A ThiS family protein from Clostridia presents a mixed surface: exposed nonpolar side chains on its strands lie beside glycine-containing loops with charged residues and accessible backbone. A binder must cover the nonpolar parts without leaving polar groups buried and unpaired.

Target sequence: MRVTVTFLGPAASFAGRTAAVLEVAAPATVKEILEVAANECGFRVDPAAWAVLLDGRGVPPEDWDACTVDQDCQLTVLPMLAGG

Starting minibinder, 79 residues: HNRSLFVGNPELALRFARLYVEVLEKAEREGLSRSELIAEIKRLVRRFVRENGLSKEEAREFFRDSFVGRDYDIFAEAI

Folding the sequences together gives this model.
Amino acid sequence: MRVTVTFLGPAASFAGRTAAVLEVAAPATVKEILEVAANECGFRVDPAAWAVLLDGRGVPPEDWDACTVDQDCQLTVLPMLAGG
Amino acid sequence: HNRSLFVGNPELALRFARLYVEVLEKAEREGLSRSELIAEIKRLVRRFVRENGLSKEEAREFFRDSFVGRDYDIFAEAI
């Protein structure tokens, strides 16, 4: 499946680009997709640093390894607000 | 625990995400306090809701669906 990833702000700096198009075997978890992105772009999978939107819906970090995608999709990676 | 992900409004969510990151980056550059940053975020949320014609209920649903976690509380207070 084709996954388009958009990296915003600091995420783009770590990835070295603002976007990537990934080919990922379906089905895959959000965590697995992020790991493919990390392998191709130098982006680091860090549940404390990033918020992830999947097709415009937020995926909390505790759900990344259980949330499964089986068709072409779009991810957006952006920083979390630090502190609480 | 497996969940199918939902079809959202990726264009609208991406539009807000870009603006939100710009506010975060501006706050870092200008050394805003946390209270100043939160005020800027709330101002952004109110402007975004108005400019995109969202009712109060539509705005709550949009931000709840797209921006789960601690940031949602800030967004919800602005609405």
């Amino acid at each position: 499946m084709r996954v388009t990833v958009t990296f915003l702000g600091p995420a783009a700096s770590f990835a070295g680009r603002t976007a990537a198009v990934l080919e990922v075997a379906a089905p895959a978890t959000v965590k697995e997709i992020l790991e493919v992105a990390a392998n191709e772009c130098g982006f680091r999978v860090d549940p404390a640093a990033w918020a992830v939107l999947l097709d415009g819906r937020g995926v909390p970090p505790e759900d990344w390894d259980a949330c499964t995608v089986d068709q072409d999709c779009q991810l957006t990676v952006l920083p979390m607000l630090a502190g609480g | 625990h497996n969940r199918s992900l939902f079809v959202g409004n990726p264009e609208l969510a991406l539009r807000f995400a870009r603006l939100y990151v710009e506010v975060l980056e501006k706050a870092e550059r200008e050394g805003l306090s946390r209270s100043e940053l939160i005020a800027e975020i709330k101002r952004l949320v109110r402007r975004f809701v108005r400019e995109n014609g969202l009712s109060k209920e539509e705005a709550r649903e949009f931000f709840r669906d797209s921006f789960v976690g601690r940031d949602y509380d800030i967004f919800a207070e602005a609405i």

All structures and outcomes here come from computation, and none was measured experimentally. Each design is compared with the parent sequence, the best one so far. Residues are the binder's unless identified as the target's.

## Design 1

Leu5→Val/Arg70→Lys leaves predicted binding essentially unchanged. Position 5 has no steady contact with either side chain. Arg70 hydrogen-bonds to the backbone of target Gly83 and rests against target Gly84, whereas lysine only grazes them, so these contacts appear dispensable.

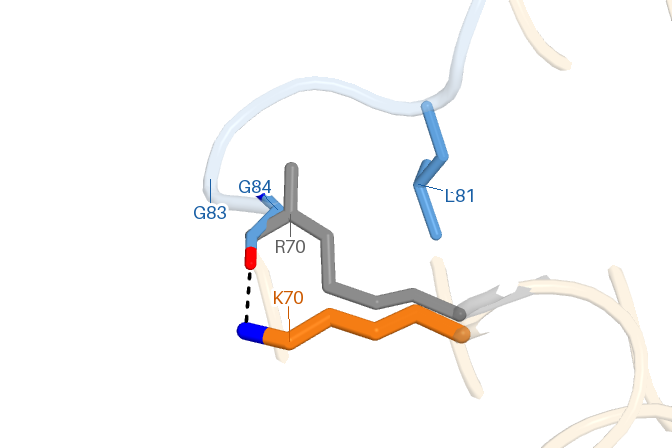
Arg70→Lys near target Leu81, Gly83 and Gly84, with the old side chain gray, the new one orange and target residues blue. Throughout, dashed lines are the polar contacts of just the one model drawn; some don't hold up in repeat predictions, and the text doesn't count them.

## Design 2

With Arg3→Pro/Phe6→Glu/Gly8→Arg, the model finds binding about as likely as before. Position 3 stays off the interface, and Glu6 gives up phenylalanine's faint contact with target Arg57. Arg8 brings a like charge near that arginine at no evident net cost.

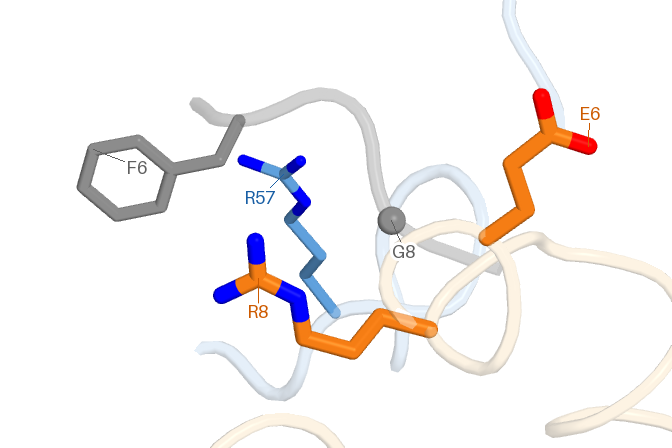
Gly8→Arg and Phe6→Glu with target Arg57, the old binder overlaid on the new pose.

## Design 3

Ala17→Asn/Glu25→Arg is predicted to weaken binding greatly. In the parent, Ala17 lies lightly against target Leu8 and Leu78, and Glu25 skims target Gly9 and Pro10. The mutant cannot be placed with confidence. A polar amide may suit the leucines poorly, but either mutation could be responsible.

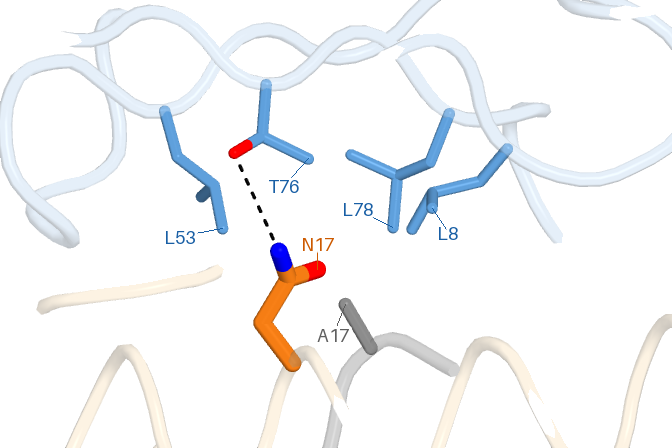
Ala17→Asn with target Leu8, Leu53, Thr76 and Leu78.

## Design 4

Leu5→Gln/Pro10→Val/Ala17→Arg makes the binder much less likely to bind, by the model. No reliable pose emerges. Pro10 originally sits against target Asp55, and Arg17 would put a long, charged chain by the target's leucines. Position 17 is again a suspect, though it is not isolated.

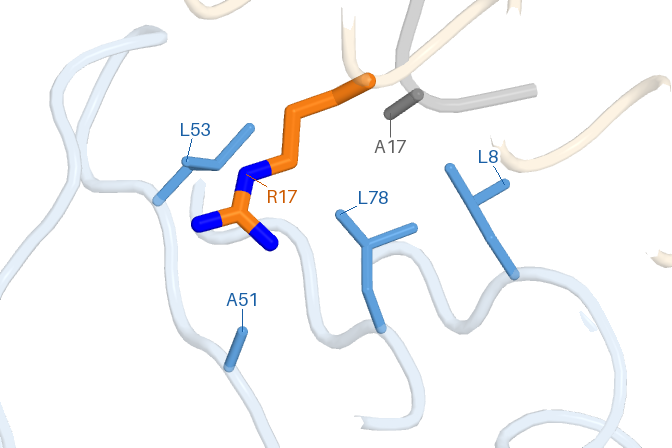
Ala17→Arg with target Leu8, Ala51, Leu53 and Leu78.

## Design 5

Leu5→Ala/Val7→Ala/Gly8→Arg has no appreciable effect on predicted binding. Val7 and Gly8 only brush target Arg57 and Asp55, respectively, and none of the replacements makes a steady contact. These positions in the first helix seem peripheral.

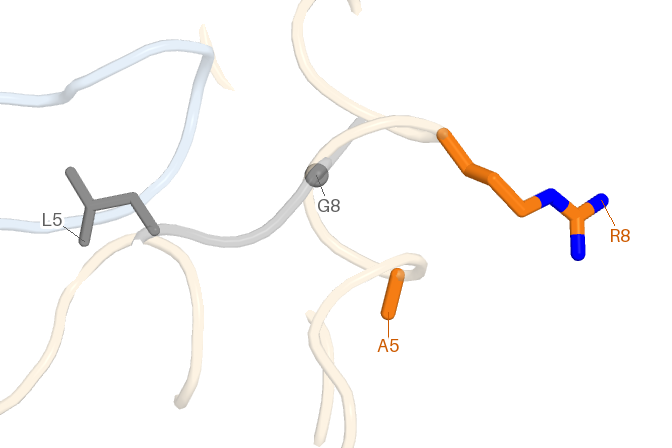
Leu5→Ala and Gly8→Arg, the old binder overlaid on the new pose, with no target residue near enough to draw.

## Design 6

Predicted binding weakens with Pro10→His/Ala13→Tyr. Pro10 and Ala13 fit against target Asp55 and Gly56 in the parent, while the mutant's pose is uncertain. Two aromatic rings may be too bulky this close to the target's loop.

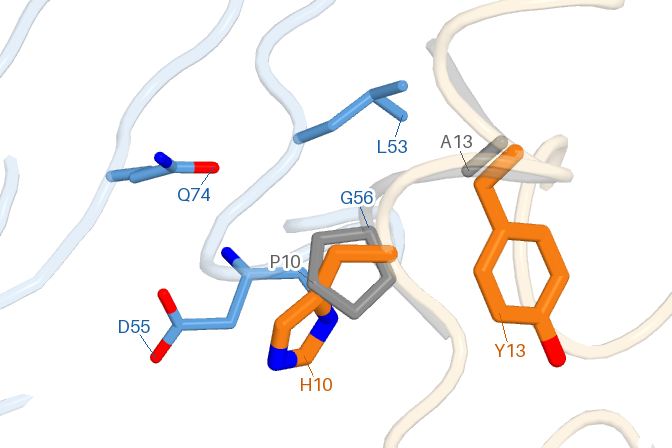
Pro10→His and Ala13→Tyr with target Leu53, Asp55, Gly56 and Gln74.

## Design 7

Phe6→Met/Val7→Leu is neutral in the model. Both original residues make marginal contact with target Arg57, and neither replacement keeps it. Exchanging nonpolar groups apparently offers little beside this charged side chain.

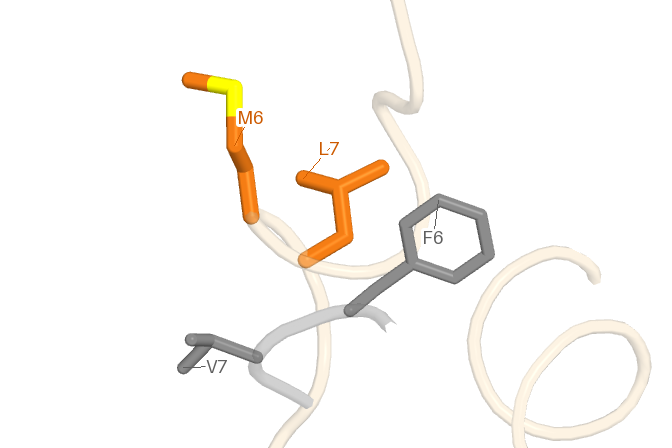
Phe6→Met and Val7→Leu, the old binder overlaid on the new pose, with no target residue within drawing range.

## Design 8

The model rates Val21→Phe/Glu25→Lys/Asp65→Glu as far less likely to bind. Val21 normally nestles among target Leu8, Leu78 and Pro79, and Asp65 forms a backbone-to-backbone hydrogen bond with target Gly58. No dependable pose remains. Phenylalanine may overfill the valine's site, although the charge reversal at position 25, shared with design 3, could also matter.

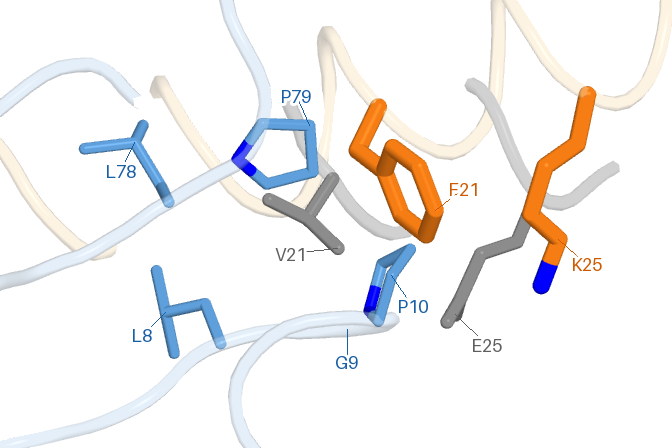
Val21→Phe and Glu25→Lys with target Leu8, Gly9, Pro10, Leu78 and Pro79.

## Design 9

Asn2→Gln/Val7→Glu/Phe67→His neither strengthens nor weakens predicted binding. Gln2 and Glu7 make no steady contacts. His67 exchanges phenylalanine's packing on target Leu53 for a light touch on target Gly58, and Ser66 loses its hydrogen bond to the backbone of target Gly56. The contacts do not explain why these losses are tolerated.

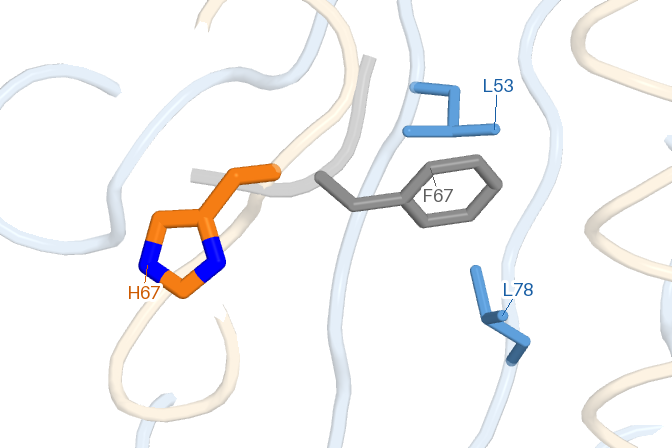
Phe67→His with target Leu53 and Leu78.

## Design 10

Asn9→Arg/Arg70→Gly is predicted to strengthen binding, and this design becomes the parent sequence. Asn9 skims target Asp55 and Gly56, while Arg9 has no steady partner here. Gly70 gives up the contacts with target Gly83 and Gly84 and lies lightly against target Ala51 and Met80.

Neighboring Asp71 now packs on target Met80 and hydrogen-bonds to the backbone of target Leu81, while Arg34 loses its bond to the backbone of target Ala82. Glycine may let Asp71 settle closer, but the two mutations are not tested separately.

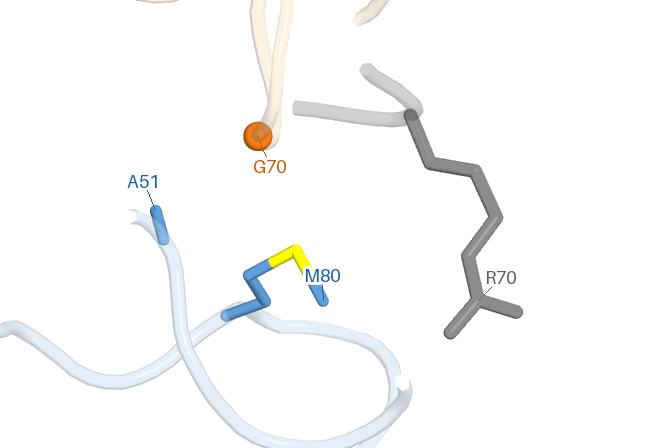
Arg70→Gly with target Ala51 and Met80, the old binder overlaid on the new pose.

## Design 11

A large drop in predicted binding follows Arg3→Leu/Ser66→Lys/Asp71→Thr. Position 3 remains out of contact. Lys66 loses both of serine's hydrogen bonds, to the backbone of target Gly56 and Gly58. Thr71 still touches target Leu81 but no longer bonds to its backbone. Losing these anchors probably outweighs Arg34's restored bond to target Ala82.

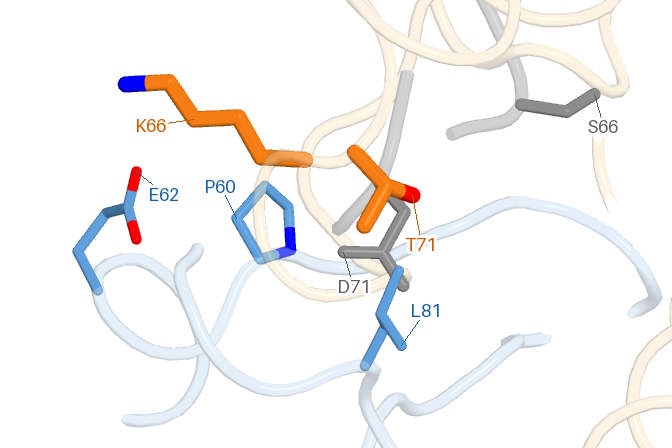
Ser66→Lys and Asp71→Thr with target Pro60, Glu62 and Leu81, the old binder overlaid on the new pose.

## Design 12

Ala17→Glu/Leu24→Ile is less likely to bind, by the model. The pose shifts: Glu17 reaches target Leu53, Arg57 and Gly58, bonding to the last one's backbone, and Ile24 meets target Leu8 instead of grazing target Pro79 and Leu81. Pro10, Ala13 and Arg18 lose their packing. The carboxylate may find a polar partner only by displacing the helix.

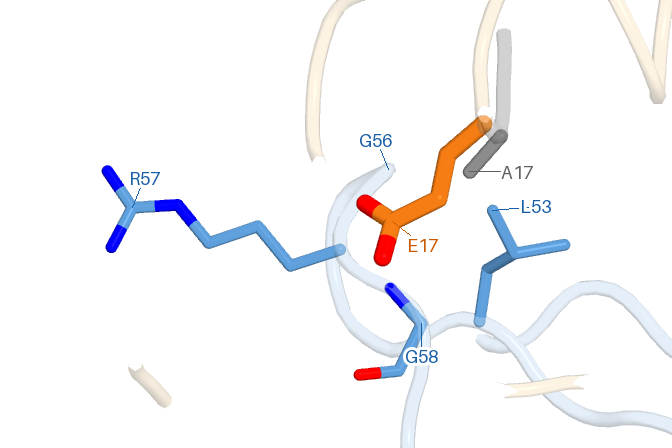
Ala17→Glu with target Leu53, Gly56, Arg57 and Gly58, the old binder overlaid on the new pose.

## Design 13

Phe6→Glu/Pro10→Gln/Val68→Tyr strengthens binding in the model, and all three mutations are carried forward. Glu6 forms a salt bridge with target Arg57, which it did not do in design 2, and Arg9 now lies near the same positive charge. Gln10 keeps the contact with target Asp55 and adds a hydrogen bond to target Gln74.

Val68 touches only target Gly58 and Pro60. Tyr68 also covers target Ala51, Val59, Pro61 and Met80, and hydrogen-bonds to the backbone of target Val52. A ring tipped with a hydroxyl suits a nonpolar patch with exposed backbone, though its share of the gain is unknown.

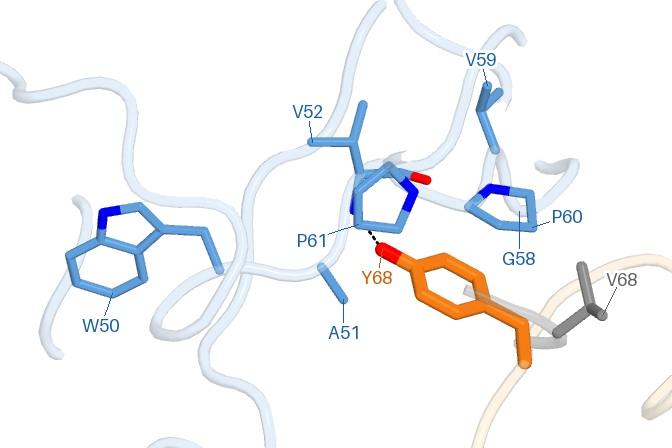
Val68→Tyr with target Trp50, Ala51, Val52, Gly58, Val59, Pro60 and Pro61.

## Design 14

Arg18→Glu/Asp71→Met is expected to weaken binding. Position 18 packs on target Leu8 with either charge. Met71 moves onto target Ala51 and forfeits the hydrogen bond to the backbone of target Leu81. New contacts from Tyr20, Arg34 and Ile74 apparently do not compensate.

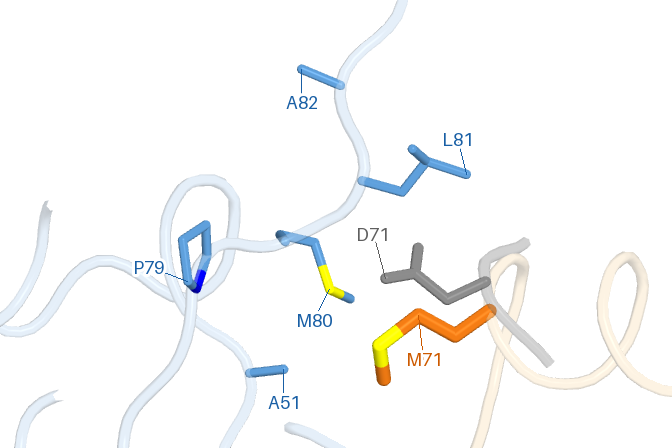
Asp71→Met with target Ala51, Pro79, Met80, Leu81 and Ala82.

## Design 15

Predicted binding holds steady with Leu5→Ala/Arg18→Glu. Position 5 is still off the interface, and Glu18 keeps the contact with target Leu8, presumably through its methylene groups. This points to Met71 as the liability in design 14.

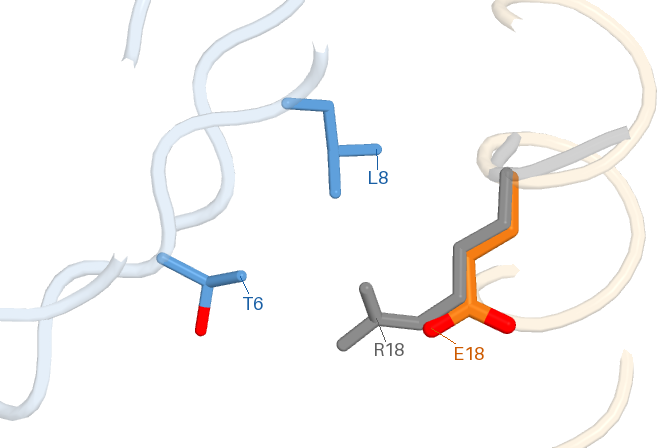
Arg18→Glu with target Thr6 and Leu8.

## Design 16

By the model, Glu6→Ile/Arg18→Phe/Phe67→Ile is much less likely to bind. Ile6 cannot form the salt bridge with target Arg57, Phe18 only grazes target Leu8, and Ile67 leaves target Leu53. Ser66 and Tyr68 also lose their hydrogen bonds to the target's backbone, suggesting a disturbed binder loop. The cost cannot be assigned to one mutation.

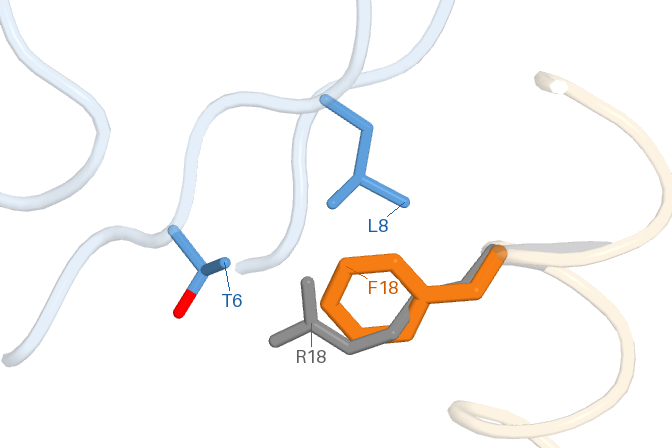
Arg18→Phe with target Thr6 and Leu8.

## Design 17

Phe62→Leu/Asp71→Met weakens the computed binding. Position 62 makes no steady contact before or after. Met71 lies on target Ala51 and Met80, again without the bond to target Leu81, and Ala13, Leu37 and Ser66 lose contacts. The repeated result suggests that nonpolar bulk is a poor substitute for aspartate's hydrogen bond.

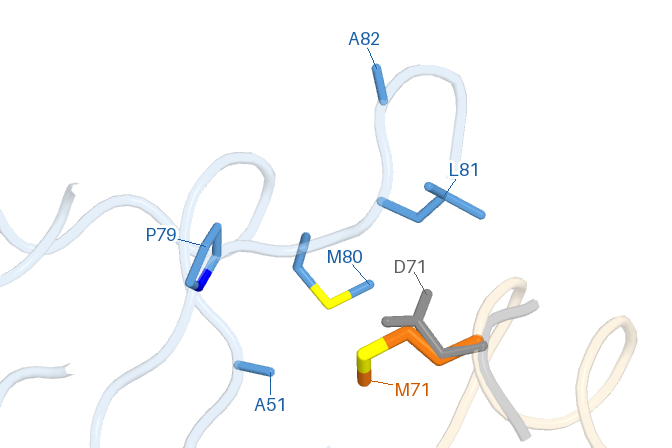
Asp71→Met beside target Ala51, Pro79, Met80, Leu81 and Ala82.

## Design 18

Arg9→Tyr/Ala17→Gly/Arg18→Gln is predicted to weaken binding sharply. In this parent, Arg9 hydrogen-bonds to the backbone of target Asp55 and Gly56, whereas Tyr9 keeps only the packing on target Arg57. Gly17 still grazes target Leu8 and Leu78 but may destabilize the helix, and Gln18 loosens its contact with target Leu8. Glu6's salt bridge and Val21's contact with target Leu78 also disappear, so several losses may add up.

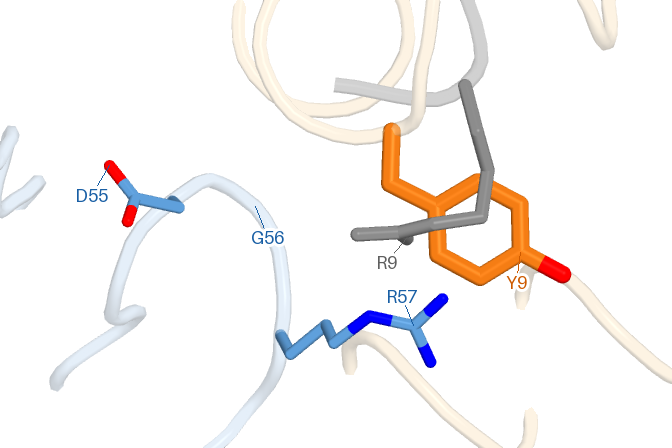
Arg9→Tyr with target Asp55, Gly56 and Arg57.

## What the predictions favor

Design 13 is the best overall, combining Phe6→Glu/Asn9→Arg/Pro10→Gln/Val68→Tyr/Arg70→Gly. Its interface is modelled with confidence, and it is predicted to be far more likely to bind than the starting design.

Final sequence: HNRSLEVGRQELALRFARLYVEVLEKAEREGLSRSELIAEIKRLVRRFVRENGLSKEEAREFFRDSFYGGDYDIFAEAI

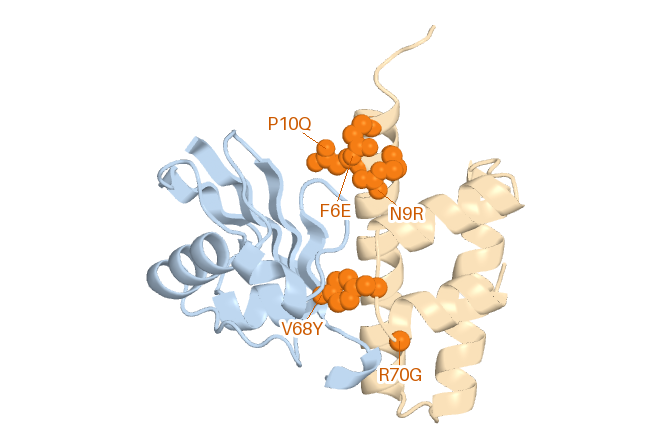
The final complex, with the target pale blue, the binder pale orange and side chains that differ from the start as orange spheres.

The predictions favor polar partners around the target's Asp55–Gly58 loop. These are acidic residues at 6 and 65 for target Arg57, Arg9 for the loop's backbone, and Gln10 for nearby target Gln74, with the backbone of Asp65 and Ser66 bonded to target Gly58. Tyr68 supplies a broad ring over target Pro60 and its neighbors, plus a bond to target Val52. Asp71, beside a small Gly70, holds the backbone of target Leu81.

Along the first helix, the model favors compact nonpolar residues: Ala13 against target Gly56, and Ala17 and Val21 by target Leu8 and Leu78. Position 18 accepts arginine or glutamate, while positions 5, 7 and 8 tolerate varied side chains.

The changes to avoid are added bulk at 13 or 21, replacement of Ala17, a positive charge at 25, and loss of the hydrogen bonds at 9, 66 or 71. Since these were all tested alongside other mutations, each is an inference, best supported at positions 17 and 71.